Target, a type III secretion system chaperone from Betaproteobacteria: MNTLPIPTGLAELSTKIAVDLSEWATFGRVDLRVDAYPRVILRRGAAGRIEFELHLGALPRLGGEREQLLDRIMLRVTAGAPLRGAAPVLSADGEQLLLQALVRDEHGAALERALEDFLNEADYWTALLRGRV

Starting design, a 71-residue minibinder: STLREFVRSSPLYNRDRILALLDELEEVDRSPDAGSPEGRLRRREAALNIAGLLAPNGNPEPEHFRELFRQ

Predicted complex (target, then binder):
């Protein structure tokens, strides 16, 4: 009840980057610090799987600018089907754009590969948010 | 709608949340403010969040995304 199992991929990842496995086991949530990126939040999702989350940045508050950006995001989501499991979403207060992904295979080296893919997606969406793509 | 029928009939992650957001999307579409800048913005935000909640389920059919993002 009070501790969660540590997925084998998370244990393996902890040999390469700092991961607080005790915090994961206790709370089902841990922050990863990867150079040059915002913190990646790992949490145990509702279905018991690992979920990645990263804050991409603030959205414009003005209706017209905000609407245009959301249209661009929606077009890219549609054009990129099938999705790789990572998708931009709004924060609960609507002020931030987040990237979220559900990890499909959390064993062995697969988790690290999923993290690398997630960060590549984050680079893309960050560039889009900043008007660079 | 085709998307609602798919979500209702499938064992999806986030199924109940997606259905709730689809209800909100339809409410926005029926509101007197649907064509206003604020109404269009609310619709876009709901549609984006539905797409995000669908993404963990793998590769959705393109027609479902087109239905969602129409307009």
């Amino acid at each position: 009840m009070n501790t969660l199992p540590i997925p084998t991929g998370l244990a393996e990842l902890s040999t390469k980057i700092a991961v607080d496995l005790s915090e994961w086991a206790t709370f089902g949530r841990v922050d990863l610090r990867v150079d040059a990126y915002p913190r990646v939040i790992l949490r145990r999702g509702a279905a018991g799987r690992i979920e990645f989350e990263l804050h991409l940045g603030a959205l414009p508050r003005l209706g017209g600018e905000r609407e245009q950006l959301l249209d661009r995001i929606m077009l890219r989501v549609t054009a990129g089907a099938p999705l790789r499991g990572a998708a931009p979403v709004l924060s609960a207060d609507g002020e931030q754009l987040l990237l979220q992904a559900l990890v499909r295979d959390e064993h062995g080296a697969a988790l690290e590969r999923a993290l690398e893919d997630f960060l590549n997606e984050a680079d893309y969406w960050t560039a889009l948010l900043r008007g660079r793509v | 709608s085709t998307l609602r029928e798919f979500v209702r009939s499938s064992p999806l992650y986030n199924r109940d949340r997606i259905l709730a957001l689809l209800d909100e999307l339809e409410e926005v579409d029926r509101s007197p403010d649907a064509g206003s800048p604020e109404g269009r913005l609310r619709r876009r935000e709901a549609a984006l969040n539905i797409a995000g909640l669908l993404a963990p389920n793998g590769n959705p059919e393109p027609e479902h995304f087109r239905e969602l993002f129409r307009q």

The target site combines a helical face, including R66, E67, L70, D71, I73, M74 and V77, with strand residues such as A46, E51, L90 and L102. The binder meets it mainly through its third helix, helix 3. Every structure and binding outcome here is a computational prediction, and none has been measured. Each design makes one substitution in the incumbent, the best binder so far, which is initially the starting design.

## Design 1

Problem: Is N49F predicted to be beneficial, detrimental or neutral?

Solution: Neutral. Binder N49, on helix 3, hydrogen-bonds to the backbone of target L90. Phenylalanine cannot make that bond, and the variant has no reliable pose, so the contacts leave the tie unexplained. The incumbent stays.

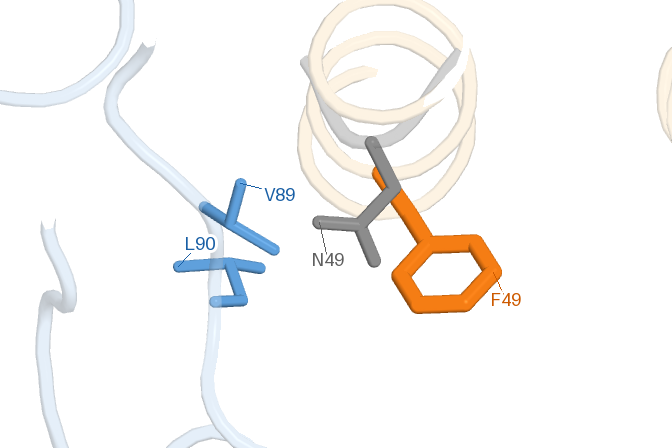
N49F beside target V89 and L90, with the old side chain gray, the new one orange and target residues blue. Only one of the repeated predictions is pictured each time, with dashes for its possible hydrogen bonds; only those that persist from model to model count as bonds in the text.

## Design 2

Problem: Would discarding L41Q mean missing a better binder?

Solution: No, predicted binding declines, so it is dropped. Binder L41, on helix 3, rests against target R66 and E67. The variant's pose is uncertain, but polar glutamine probably covers the hydrocarbon stems of these charged residues less well.

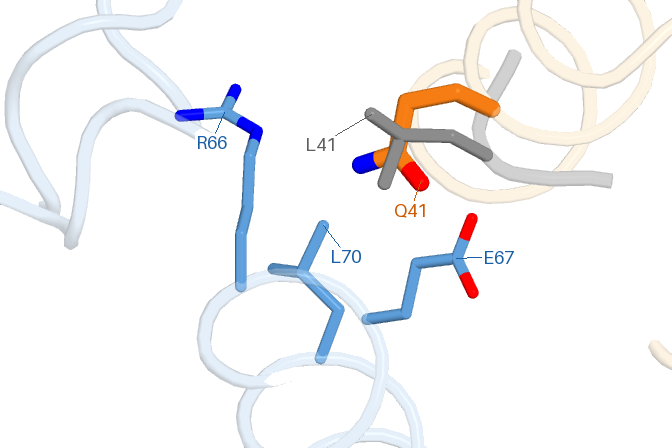
L41Q with target R66, E67 and L70.

## Design 3

Problem: What consequence does R40I have for binding?

Solution: Modelled binding becomes weaker, and R40 stays. This helix 3 arginine forms a salt bridge with target E67. The variant cannot be placed reliably, but isoleucine has no charge to offer, which plausibly explains the decline.

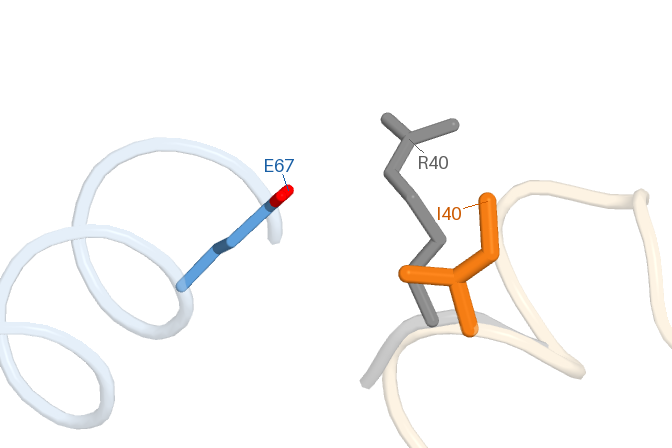
R40I with target E67.

## Design 4

Problem: Suppose E45D were introduced. What would happen to binding?

Solution: It is predicted to weaken, so E45 remains. On helix 3, this glutamate pairs with target R66 and lies against target L70 and L90. Aspartate keeps the charge but is one carbon shorter, perhaps covering the leucines poorly. No trustworthy pose confirms this.

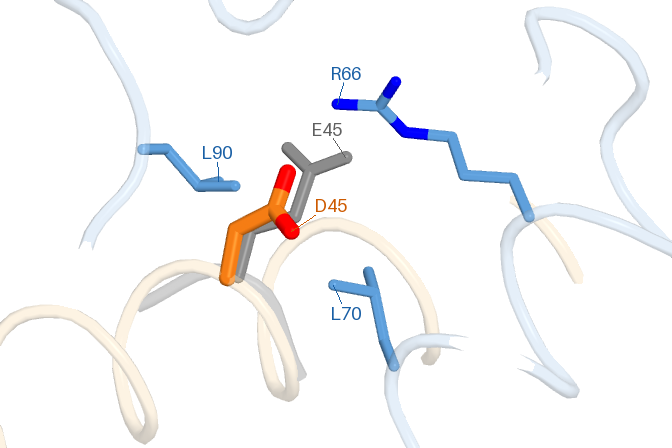
E45D, laid onto the earlier design's pose, with target R66, L70 and L90.

## Design 5

Problem: Does R44V improve on the incumbent?

Solution: No, computed binding declines, and R44 is kept. From helix 3, it forms salt bridges with target E67 and D71 and packs against both and target M74. The variant's placement is doubtful, but valine lacks the reach and charge for this double role.

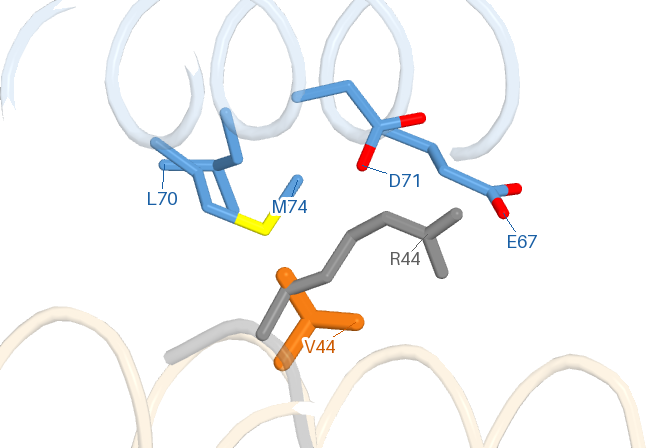
R44V with target E67, L70, D71 and M74.

## Design 6

Problem: Which label fits L48E: beneficial, detrimental or neutral?

Solution: Detrimental, by prediction, so it is set aside. Binder L48, on helix 3, contacts target I73 and L90. No dependable pose emerges for glutamate, though burying a charge among these hydrophobic residues would likely be costly.

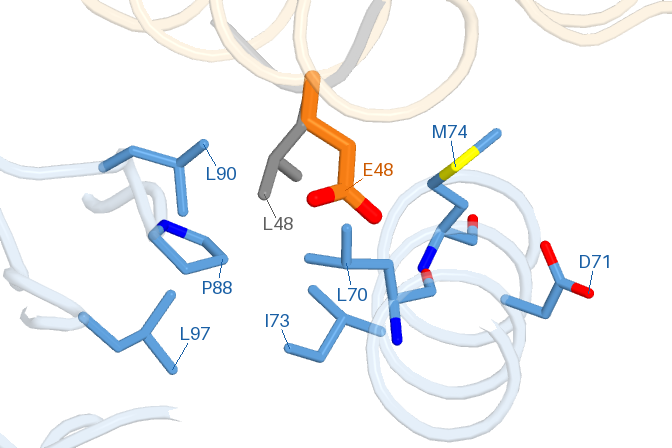
L48E, laid onto the earlier design's pose, with target L70, I73, M74 and L90.

## Design 7

Problem: If N49V were left out, would a better binder be lost?

Solution: No, it is expected to bind less well, and N49 stays. Valine cannot hydrogen-bond to the backbone of target L90, but neither can phenylalanine, which ties. Valine's lower helix propensity may matter; with its pose unresolved, that is conjecture.

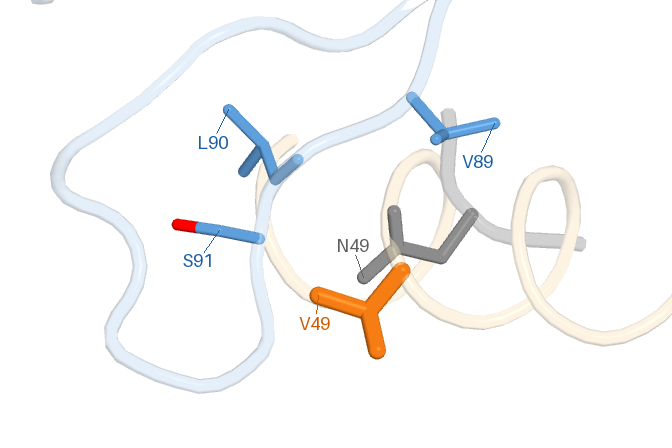
N49V with target V89, L90 and S91.

## Design 8

Problem: What effect does P37Q have on binding?

Solution: Predicted binding becomes stronger, and this design is the new incumbent. Binder P37, early in helix 3, has no consistent target contact, whereas glutamine reaches target G63. Glycine leaves its backbone exposed, which may suit a slender, flexible partner.

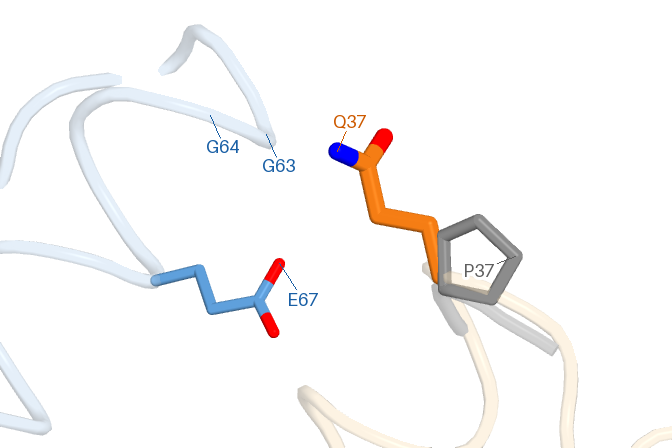
P37Q with target G63, G64 and E67.

## Design 9

Problem: Suppose the incumbent received L48F. How would binding respond?

Solution: It is predicted to weaken, so the substitution is discarded. Binder L48 now packs against target I73, while the variant has no well-defined pose. Phenylalanine is also hydrophobic, so its large, rigid ring may simply fit the space badly.

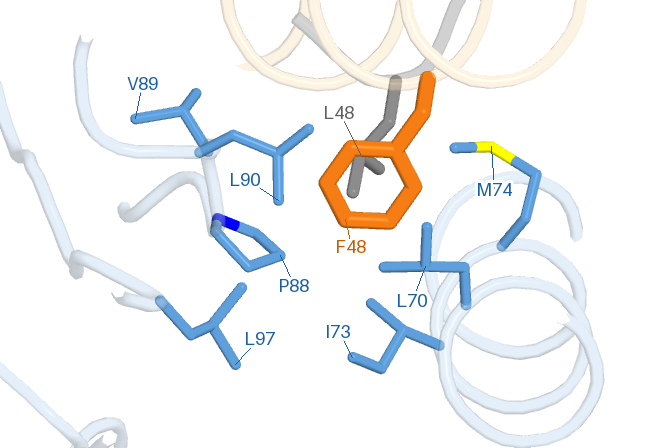
L48F with target L70, I73, M74, P88 and L90.

## Design 10

Problem: Compared with the incumbent, does Y13W bind better?

Solution: No, modelled binding declines, and Y13 is retained. In the incumbent, this loop tyrosine hydrogen-bonds to target E51 and packs against it and target L102. Tryptophan trades these for contact with target A46, suggesting that a larger ring cannot replace tyrosine's shape and hydroxyl.

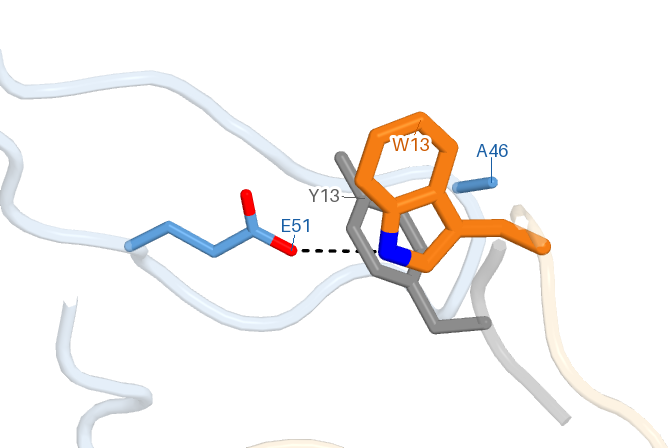
Y13W with target A46 and E51, the old binder laid onto the new pose.

## Design 11

Problem: Should L41K be classed as beneficial, detrimental or neutral?

Solution: Strongly detrimental in the prediction, so L41 stays against target R66 and E67. Lysine might pair with the glutamate, but it could also repel the arginine, and its pose is unreliable. Together with L41Q, this suggests a preference for nonpolar packing.

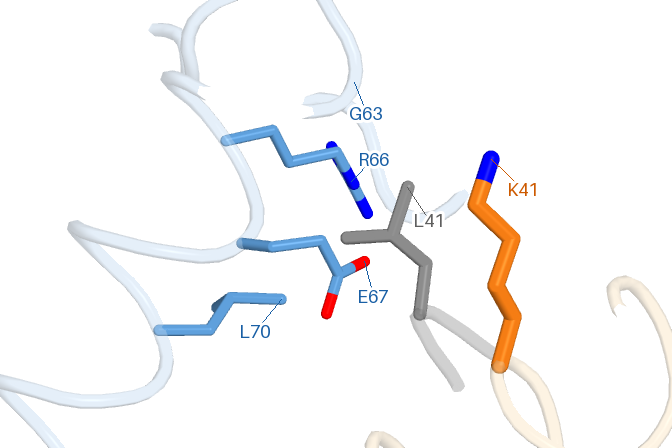
L41K with target G63, R66, E67 and L70.

## Design 12

Problem: Would passing over Q37H forfeit a better binder?

Solution: No, computed binding falls sharply, and Q37 is kept. Glutamine lies against target G63, whereas the histidine variant finds no convincing pose. A stiff ring may settle against the target backbone less easily than a flexible chain.

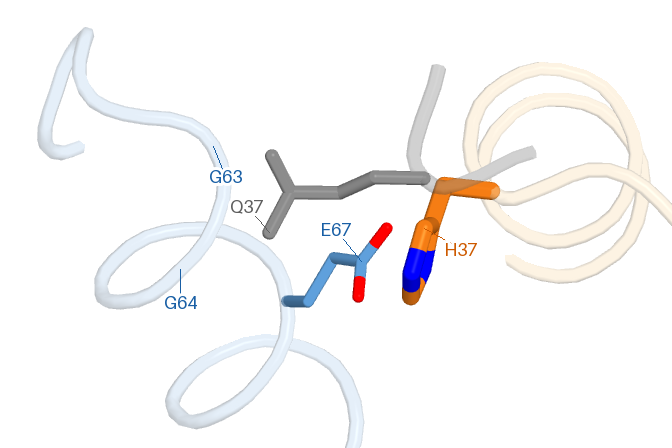
Q37H with target G63, G64 and E67.

## Design 13

Problem: What does E45M do to binding?

Solution: Predicted binding becomes much stronger, making P37Q/E45M the incumbent. Methionine gives up glutamate's salt bridge with target R66 but still contacts target L90. Elsewhere, binder R40 gains packing on target E67, and binder F65 on target V77. A long nonpolar chain probably suits this leucine-lined spot better than either acid.

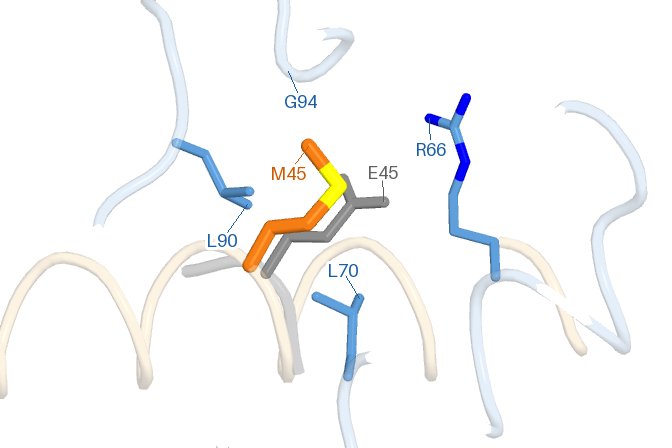
E45M with target R66, L70, L90 and G94.

## Design 14

Problem: If L48I were introduced, what would become of binding?

Solution: It is predicted to improve greatly, and P37Q/E45M/L48I takes over. Leucine contacts target I73 and L90; isoleucine keeps I73 and exchanges L90 for target L70 and M74. The isomers differ in where they branch, so a closer fit to the target helix is the likely cause.

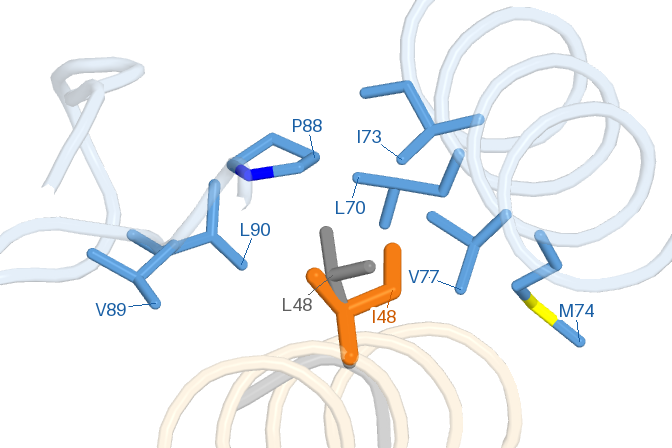
L48I with target L70, I73, M74 and L90.

## Design 15

Problem: Does M45E bind better than the incumbent?

Solution: No, expected binding declines, and M45 stays. Glutamate keeps target L90, restores the salt bridge with target R66 and touches target L70, while binder I48 regains target L90. However, binder Y13 shifts from target A46 to A47, losing a backbone hydrogen bond, and binder R40 loses packing on target E67. The salt bridge apparently does not repay these losses and the cost of placing a charge beside leucines.

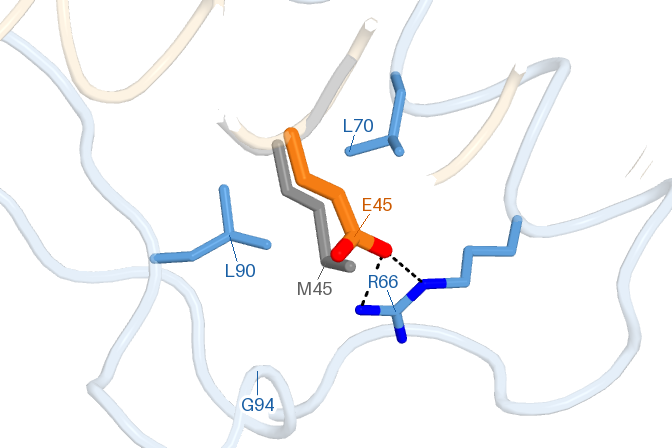
M45E with target R66, L70, L90 and G94.

## Design 16

Problem: Is Y13D beneficial, detrimental or neutral?

Solution: Strongly detrimental, as modelled, so Y13 remains. Tyrosine hydrogen-bonds to target E51 and the backbone of target A46, packing against both and target L102. Aspartate only grazes target A47. It is probably too short, and its charge may repel target E51.

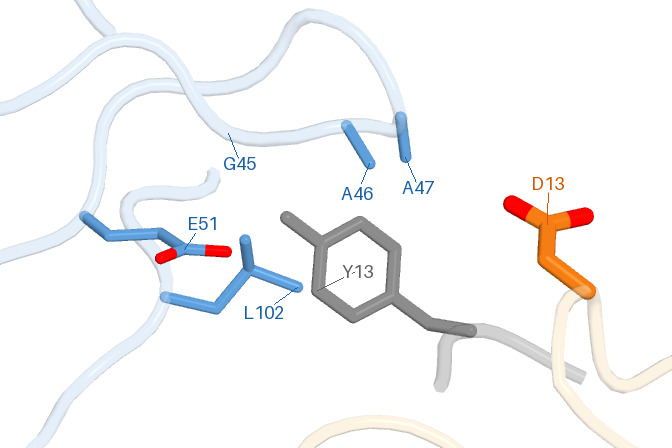
Y13D with target A46, A47, E51 and L102.

## Design 17

Problem: Would dropping R40Q mean overlooking a better binder?

Solution: No, predicted binding is far weaker, and R40 stays. Arginine packs against target E67 and forms a salt bridge with it; glutamine scarcely reaches it. Binder Q37, R44 and F69 also lose packing on target G63, D71 and V77, respectively. As with R40I, losing the positive charge is the likely cause.

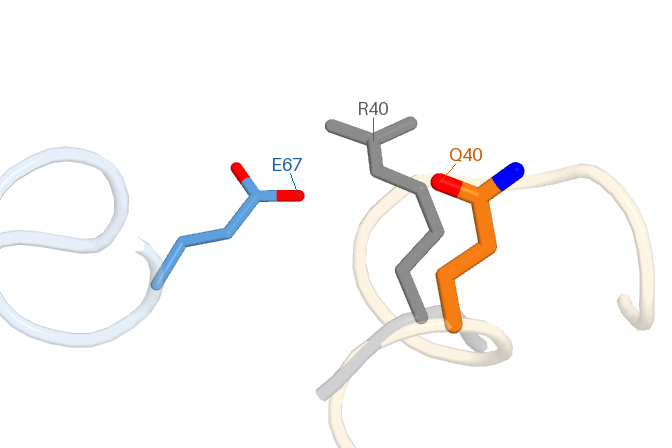
R40Q with target E67.

## What this target wants

The best design overall, P37Q/E45M/L48I, has this sequence: STLREFVRSSPLYNRDRILALLDELEEVDRSPDAGSQEGRLRRRMAAINIAGLLAPNGNPEPEHFRELFRQ

Its interface is modelled with confidence, and it is predicted to bind far better than the starting design.

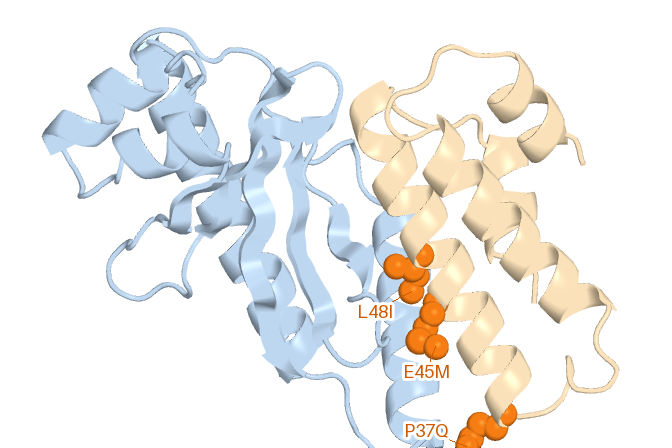
The whole final complex, with the target pale blue, the binder pale orange and side chains that differ from the start as orange spheres.

The predictions favor a binder whose helix 3 combines charge pairing with well-fitted hydrophobic side chains. Arginines at binder positions 40 and 44 meet the acidic patch of target E67 and D71. Binder L41 covers target R66 and E67, binder M45 rests on target L90, and binder I48 fits against target L70, I73 and M74.

Around this core, the models prefer glutamine at binder position 37, against target G63, and tyrosine at 13, bonded to target A46 and E51. Binder N49 bonds to the backbone of target L90, although phenylalanine there fares about as well. Binder P56, N59, F65 and F69 also make contacts but are untested.

The predictions argue against uncharged replacements at binder positions 40 and 44, polar ones at 41, acids at 45 and 48, and valine at 49. They also disfavor phenylalanine at 48, histidine at 37, and tryptophan or aspartate at 13.